# Fitting an antibody to the sulfurtransferase TusA

The binder, an antibody Fv, covers a surface of TusA where a loop bearing phenylalanine, cysteine and proline meets helices that mix nonpolar and charged side chains. All structures here are computer models, and the effects on binding are predicted from them, not measured.

Target: MLSPVTIAKEIDARGSFCPGPLMELIRTVRSAAVGDVIAVLSSDPGSVKDIPAWVAKANHELVALEDVGGDAKRFIVRKTH

Starting design: VH: QVQLQESGPGLVAPSQSLSITCTVSGFSEIFLQANWVRQPPGKGLEWLGMIGFGGSTLYNSALKSRLSISKDNSKSQVFLKMNSLHTDDTARYYCARFAPGMKFYWGQGTTLTVSS VL: DIVLTQSPASLSASVGETVTITCRASGNIKKLLAWYQQKQGKSPQLLVYSADYLADGVPSRFSGSGSGTQYSLKINSLQPEDFGSYYCQHFGKKSYTFGGGTKLEIK

Folding the sequences together gives this model.
């Protein structure tokens, strides 16, 4: 149904190749306030490993990973610091 | 551990074609991705193109009429082909790939000399 | 296509000095930029990604900065192992263009 999480910003990185979608997420997280939830859309299969790996390394929170059609996925990340 | 090794002809005459193979090992995914980069002697890096996990390609627009990048996932190989070679194509040719968490692996490169 | 112009093309400096290398883009690249170090006879190594994040294992004397069309790599307190060539790279939707490079030499 509807997500209870409010998305502060969603970035459409579909059509970009690795590492492009991750770099868009990083750029957006950098400009966000602590506590903000950011979403990124990617159609690159490599993002399934690339984005979670960076989120863990940077000590942020991967809130969800959703299929959104057209072989694309939405990565939902919370800035924790 | 991911390793990349380029192999190519070494010396080619002008107007001929180049074919370089990048063999990837330590790769955990079934599908390959790679970038091709060249460096003429004493000069800077030039991005040639890439092939993504899904098989789509991007090319340096100045060179794309002469370039073809392909792969064979079952052999863990990525291929660079370049037609109509010119002496200015003399360079060290690298393959490289991104890995999760912003890691970037490079082969040692293979030298191509274009000379009659 | 985005063009990256690095300056200076070459630079001489002594161990212990601080140097800054710049990369100017022909359009807004939104911090989608990395910096590489290449030592003589070796493959390039990633130093900085997303304009200002250090790659794993990179000493903290390296730092990146910038936004829009203007980006910099700063090296504090140069060490002997820092001499070599430095490249910026943009990750665009259609191309992953490199800058022309900066050669950092011992004075």
């Amino acid at each position: 149904m509807l997500s209870p999480v409010t998305i502060a910003k969603e970035i459409d990185a579909r059509g970009s190749f690795c590492p492009g979608p991750l770099m868009e997420l990083i750029r957006t997280v950098r400009s966000a306030a602590v506590g903000d939830v950011i979403a990124v859309l990617s159609s690159d299969p490599g993002s399934v490993k690339d984005i979670p790996a960076w989120v863990a390394k940077a000590n942020h929170e991967l809130v969800a990973l959703e299929d959104v059609g057209g072989d694309a996925k939405r990565f939902i990340v919370r800035k924790t610091h | 551990q991911v390793q990349l090794q380029e192999s190519g002809p070494g010396l080619v005459a002008p107007s001929q074609s180049l074919s370089i193979t990048c063999t990837v090992s330590g790769f955990s995914e079934i599908f390959l991705q790679a970038n091709w980069v060249r460096q003429p002697p004493g000069k800077g890096l030039e991005w040639l193109g890439m092939i993504g996990f899904g098989g789509s390609t991007l090319y340096n627009s100045a060179l794309k009429s002469r370039l073809s990048i392909s792969k064979d996932n079952s052999k863990s190989q990525v291929f660079l082909k370049m037609n109509s070679l010119h002496t200015d194509d003399t360079a060290r040719y690298y393959c490289a790939r991104f890995a999760p968490g912003m890691k970037f692996y490079w082969g040692q490169g293979t030298t191509l000399t274009v000379s009659s | 296509d985005i063009v990256l112009t690095q300056s200076p093309a070459s630079l001489s400096a002594s161990v212990g000095e601080t140097v800054t290398i710049t990369c100017r883009a022909s359009g807004n690249i939104k911090k989608l930029l990395a910096w590489y170090q290449q030592k003589q006879g070796k493959s390039p190594q990633l130093l900085v990604y997303s304009a200002d994040y250090l790659a794993d294992g990179v000493p903290s004397r390296f730092s990146g900065s910038g936004s829009g069309t203007q980006y910099s790599l700063k090296i504090n307190s140069l060490q002997p192992e820092d001499f070599g060539s430095y490249y910026c790279q943009h990750f665009g939707k259609k191309s992953y263009t490199f800058g022309g490079g900066t050669k950092l030499e011992i004075k």

H: and L: mark the binder's heavy and light chains, and target residues have no prefix. Numbering runs sequentially along each chain. Every variant is compared with the parent, the best design so far.

## 1. H:p.Gly101Ala/L:p.Phe91Ser

The backbone of H:Gly101 hydrogen-bonds to Asp50 and Lys57, while L:Phe91 rests against Pro19 and Met23. What happens when one gains a methyl group and the other loses its ring?

Predicted binding is greatly reduced. No reliable pose emerges, so crowding at the glycine and lost aromatic packing are only possibilities.

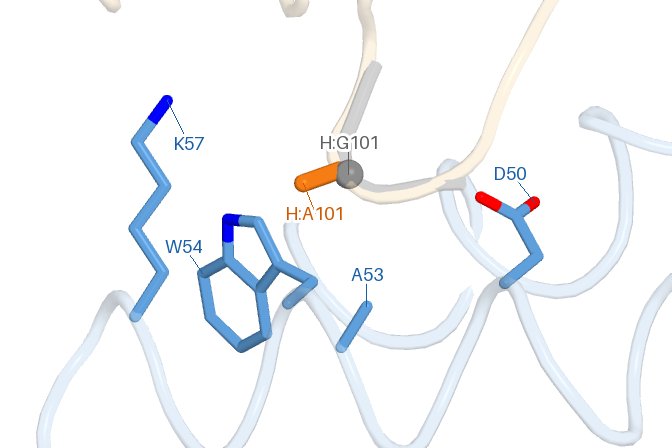
H:p.Gly101Ala beside Asp50, Ala53, Trp54 and Lys57, with the old side chain gray, the new one orange and target residues blue. Here and below, any dashes link polar atoms that lie close in one sampled model; the text follows the consensus of the predictions, so the two can differ.

## 2. H:p.Phe31Leu/L:p.Tyr53Lys

H:Phe31 has no lasting contact, whereas L:Tyr53 lies against Ile26 and Trp54. Can leucine and lysine stand in for these rings?

The pair is predicted to be very damaging. The binder cannot be placed with confidence, though lysine plausibly suits this nonpolar patch near Arg30 poorly.

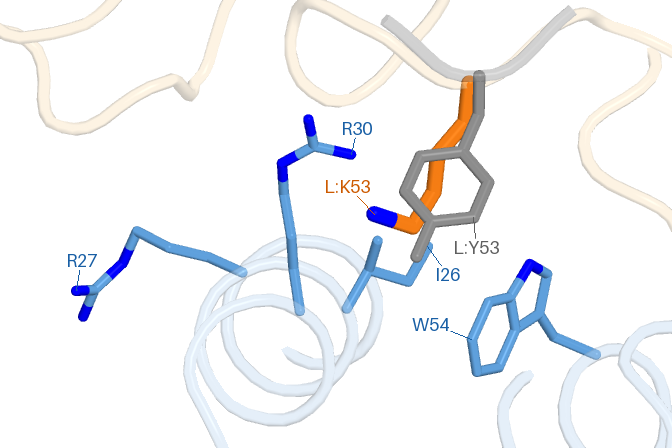
L:p.Tyr53Lys laid onto the parent's pose, with Ile26, Arg27, Arg30 and Trp54.

## 3. H:p.Leu58Trp/H:p.Gly101Trp

H:Leu58 touches Phe17, and H:Gly101 bonds to Asp50 and Lys57. What does tryptophan do at both sites?

The modelled interaction gets far weaker, with no dependable pose. Either large ring may exceed the space available.

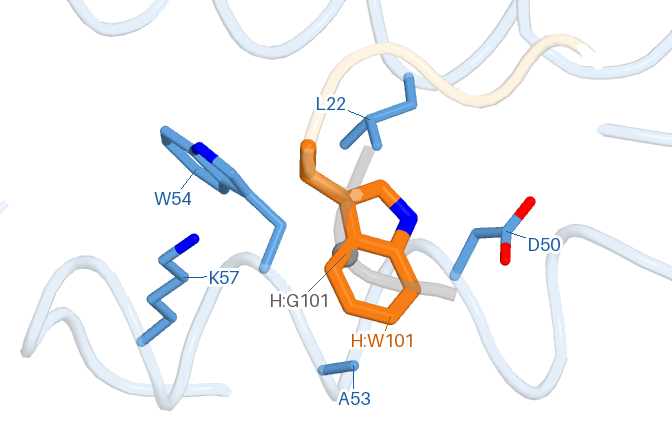
H:p.Gly101Trp among Leu22, Asp50, Ala53, Trp54 and Lys57.

## 4. L:p.Asp52Asn/L:p.Lys93Arg

L:Asp52 forms a salt bridge with Arg30, and L:Lys93 grazes Arg14 and Ser16. What follows from neutralizing the acid and exchanging the base?

Predicted binding is essentially unchanged, and the parent stays. L:Asn52 loses the bridge and H:Gly101 its bond to Asp50, but L:Arg93 pairs with Glu24 and hydrogen-bonds to Ser16 and the Asp12 backbone. Gains and losses may cancel.

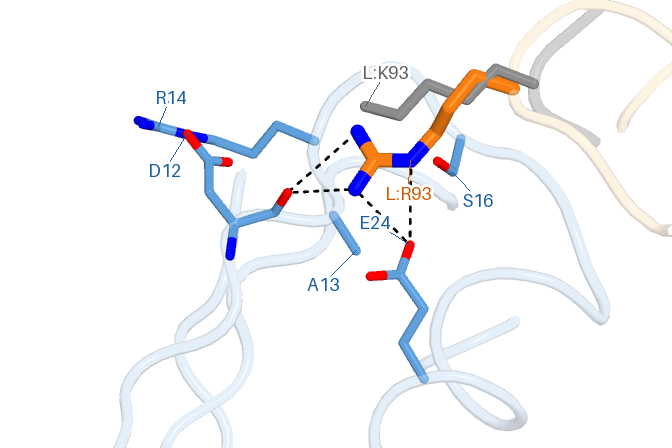
L:p.Lys93Arg with Asp12, Arg14, Ser16 and Glu24.

## 5. H:p.Leu58Phe/L:p.Leu33Phe

H:Leu58 sits against Phe17, while L:Leu33 only brushes Met23. How do phenylalanines fare here?

Together they are predicted to be very harmful. The pose shifts: H:Phe58 meets Cys18, L:Phe33 finds no steady partner, and contacts with Phe17, Lys49 and Asp50 are lost. The added bulk probably displaces the binder.

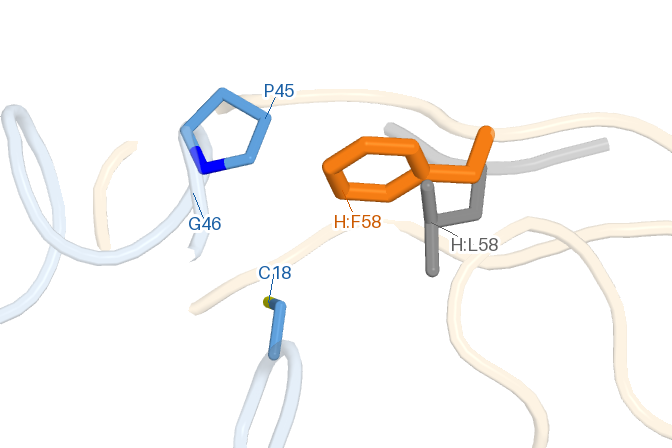
H:p.Leu58Phe near Cys18, Pro45 and Gly46, with the parent laid onto the new pose.

## 6. H:p.Gly101Phe/L:p.Lys30Asp

H:Gly101 offers only backbone bonds to Asp50 and Lys57, and L:Lys30 lies along Arg27. What do a ring and a reversed charge bring?

The modelled interaction gets weaker. H:Phe101 reaches Trp54 and Lys57, but L:Tyr49 loses Trp54, H:Pro100 loses Lys49, and L:Asp30 scarcely meets Arg27. The ring may gain its place at its neighbours' expense.

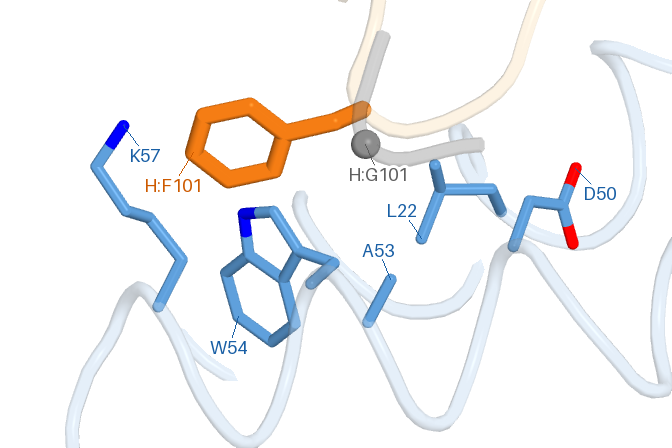
H:p.Gly101Phe beside Asp50, Trp54 and Lys57.

## 7. H:p.Phe53Tyr/H:p.Ser56Lys

H:Phe53 covers Cys18, Pro45 and Gly46, and H:Ser56 touches Phe17. Do an added hydroxyl and a longer side chain matter?

Predicted binding is improved, and this variant becomes the parent. H:Tyr53 keeps Cys18 and Gly46, H:Lys56 lies against Phe17, and H:Pro100 gains Asp50. Lysine's hydrocarbon stem may cover the ring better than serine can, although the contacts explain little.

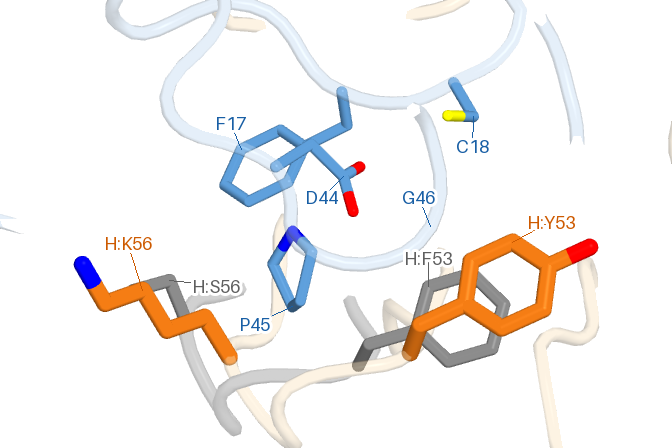
H:p.Phe53Tyr/H:p.Ser56Lys with Phe17, Cys18, Pro45 and Gly46.

## 8. H:p.Phe98Tyr/H:p.Gly101Leu

In the third heavy-chain binding loop, H:Phe98 rests on Pro19 and H:Gly101 bonds to Asp50 and Lys57. What about tyrosine and leucine?

The pair is predicted to be advantageous and is carried forward. H:Tyr98 spans Cys18, Pro19 and Asp50, hydrogen-bonding to the last, while H:Leu101 nestles against Ala53 and Lys57. Broader packing seems to outweigh the lost backbone bonds, but neither swap can be credited alone.

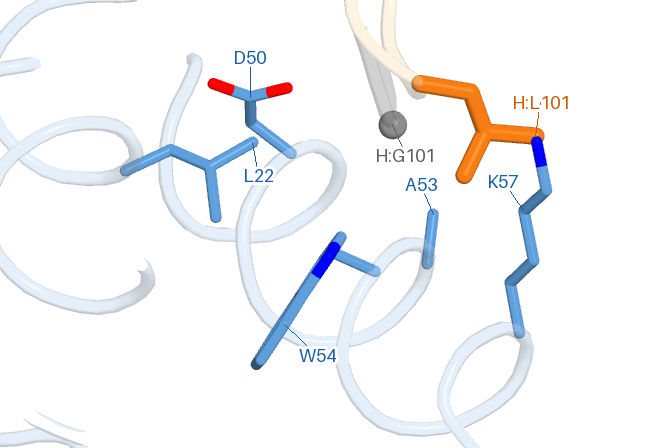
H:p.Gly101Leu beside Asp50, Ala53, Trp54 and Lys57.

## 9. H:p.Leu101Ile/L:p.Tyr49Arg

H:Leu101 contacts Ala53 and Lys57, and the framework residue L:Tyr49 now just skims Met23 and Ile26. How much do an isomer and a new charge change?

Predicted binding is sharply reduced. H:Ile101 keeps both partners and adds Trp54 and a backbone bond to Asp50, but H:Tyr98 loses Asp50. L:Arg49 hardly reaches Met23, and an unpaired charge beside nonpolar surface may be costly.

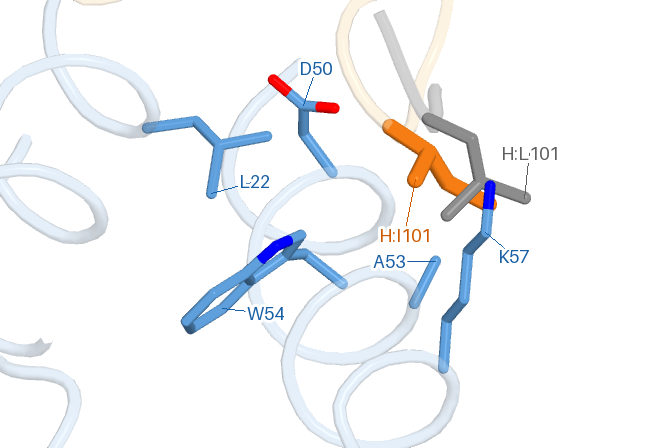
H:p.Leu101Ile with Asp50, Ala53, Trp54 and Lys57.

## 10. H:p.Leu58Val/L:p.Phe91Tyr

H:Leu58 meets Phe17, and L:Phe91 covers Pro19 and Met23. What if the first shrinks and the second gains a hydroxyl?

The swaps are predicted to be harmless but no help, so the parent is retained. Both positions keep their partners, probably because their chemical character survives, though L:Tyr96 loses its bond to Cys18.

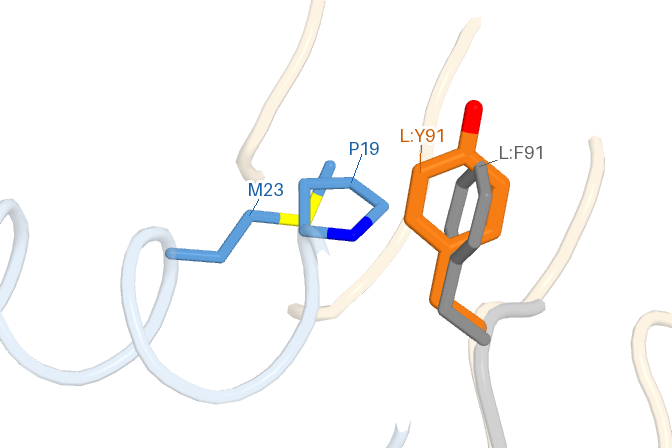
L:p.Phe91Tyr with Pro19 and Met23.

## 11. H:p.Leu101Met/L:p.Lys93Glu

H:Leu101 lies on Ala53 and Lys57, while L:Lys93 now touches Gly15 and Ser16 and bonds to the Arg14 backbone. Can methionine and glutamate serve instead?

The modelled interaction gets weaker. H:Met101 preserves the packing and adds a backbone bond to Asp50, whereas L:Glu93 keeps only Gly15. Glutamate cannot donate a hydrogen bond as lysine does, which may contribute.

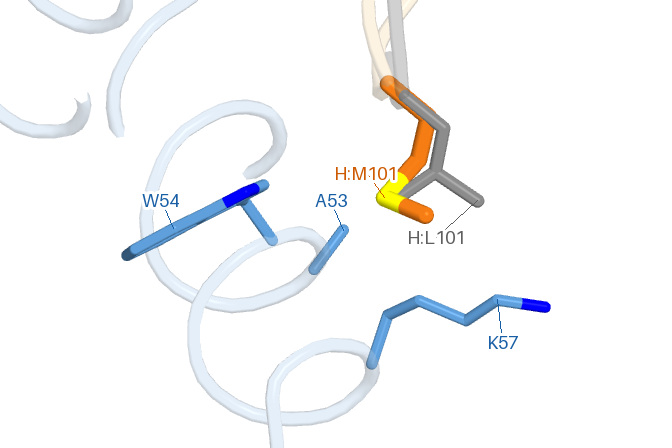
H:p.Leu101Met beside Ala53, Trp54 and Lys57.

## 12. H:p.Tyr98Phe/L:p.Ser50Phe

H:Tyr98 engages Cys18, Pro19 and Asp50, and L:Ser50 touches Met23. What if both become phenylalanine?

This is predicted to be severely damaging. L:Phe50 spreads over Leu22, Met23 and Ile26, but H:Phe98 loses Asp50 and only grazes Cys18 and Pro19. The new light-chain ring may prop the heavy chain away from the target.

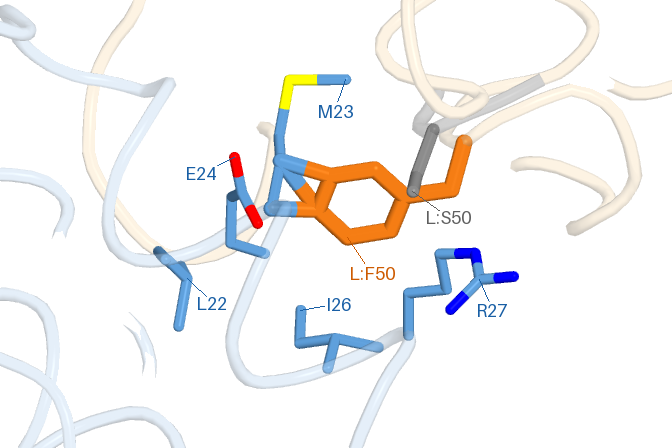
L:p.Ser50Phe with Leu22, Met23 and Ile26.

## 13. H:p.Leu101Gly/L:p.Tyr53Lys

H:Leu101 covers Ala53 and Lys57, while L:Tyr53 now packs against and hydrogen-bonds to Ile26 and Arg30. How does a return to glycine fare alongside lysine?

Predicted binding is reduced. H:Gly101 regains its Asp50 bond but gives up the packing. L:Lys53 still touches Ile26, yet its charge sits near Arg30, where repulsion is likely.

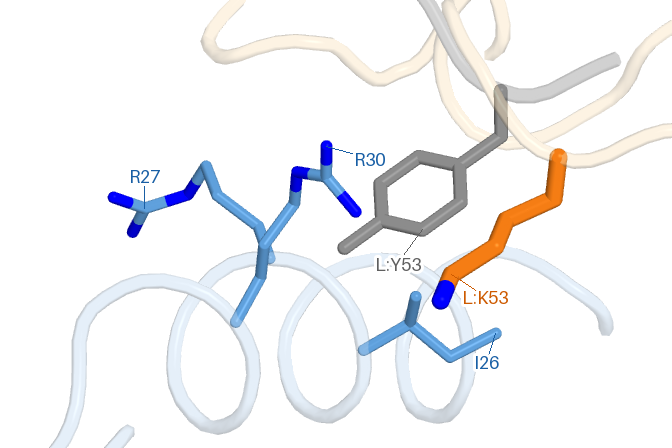
L:p.Tyr53Lys with Ile26, Arg27 and Arg30.

## 14. L:p.Lys31His/L:p.Tyr53Phe

L:Lys31 lies along Arg27, and L:Tyr53 bonds to Arg30 and the Ile26 backbone. What comes of a weaker base and a ring without its hydroxyl?

The modelled interaction gets stronger, making this the parent. L:His31 keeps Arg27, and L:Phe53 covers Ile26, Arg27 and Arg30. Elsewhere, H:Glu29 regains a salt bridge with Lys49 and H:Phe31 meets Pro45. Mostly neutral histidine may ease repulsion, while ring packing appears to compensate for the lost bonds.

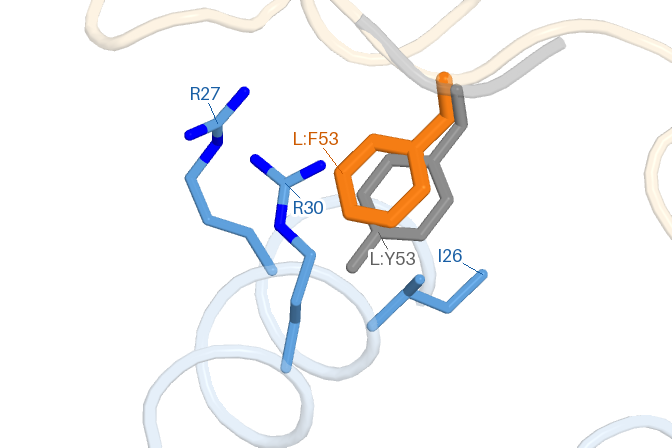
L:p.Tyr53Phe with Ile26, Arg27 and Arg30.

## 15. H:p.Glu29Asp/H:p.Tyr98Ser

H:Glu29 pairs with Lys49, and H:Tyr98 contacts Cys18, Pro19 and Asp50. What happens when both are shortened?

Predicted binding is about unchanged, and the parent stays. H:Asp29 keeps the bridge, while H:Ser98 touches only Pro19. New contacts from H:Gln33 to the Cys18 backbone and from H:Phe104 to Pro19 may make up for the ring.

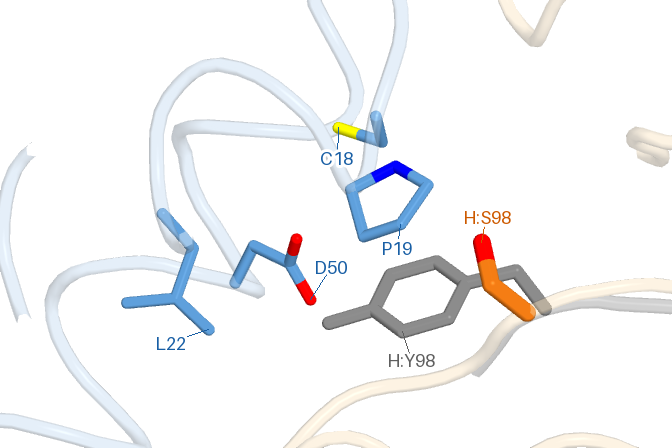
H:p.Tyr98Ser with Cys18, Pro19, Leu22 and Asp50.

## What TusA wants from a binder

The best design is variant 14, whose predicted binding is greatly improved over the start. It carries H:p.Phe53Tyr/H:p.Ser56Lys/H:p.Phe98Tyr/H:p.Gly101Leu/L:p.Lys31His/L:p.Tyr53Phe.

Final design: VH: QVQLQESGPGLVAPSQSLSITCTVSGFSEIFLQANWVRQPPGKGLEWLGMIGYGGKTLYNSALKSRLSISKDNSKSQVFLKMNSLHTDDTARYYCARYAPLMKFYWGQGTTLTVSS VL: DIVLTQSPASLSASVGETVTITCRASGNIKHLLAWYQQKQGKSPQLLVYSADFLADGVPSRFSGSGSGTQYSLKINSLQPEDFGSYYCQHFGKKSYTFGGGTKLEIK

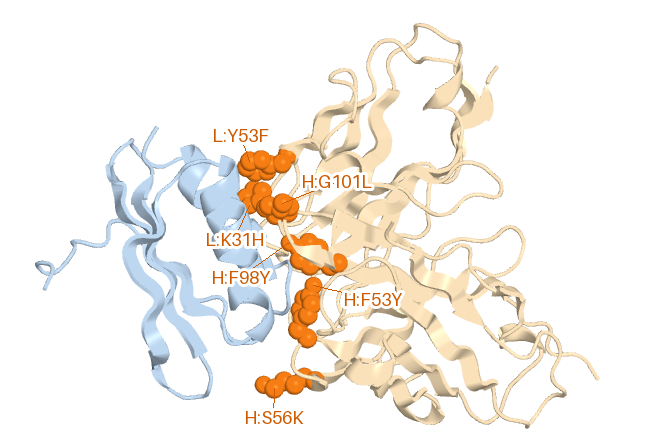
The final complex, with TusA pale blue, the binder pale orange and side chains that differ from the start as orange spheres.

Because swaps come in pairs, preferences at single positions remain inferences. The predictions favor nonpolar cover for Pro19 and Met23, from H:Met102 and a ring at L:91. Around Phe17 they favor H:Met50, H:Lys56 and a modest aliphatic residue at H:58, with H:Tyr53 on Cys18 and L:Lys93 and L:Tyr96 bonding to the loop's backbone. Leucine at H:101 suits Ala53 and Lys57. Tyrosine at H:98 reaches Asp50, though that bond appears dispensable.

Near Ile26, Arg27 and Arg30, the models favor an aromatic ring at L:53, histidine at L:31 and an acid at L:52, with further acids at H:29 and L:56 facing Lys49 and Lys57. They argue against bulky rings at H:58, H:101 and L:50, positive charge at L:49 or L:53, and an acid at L:93.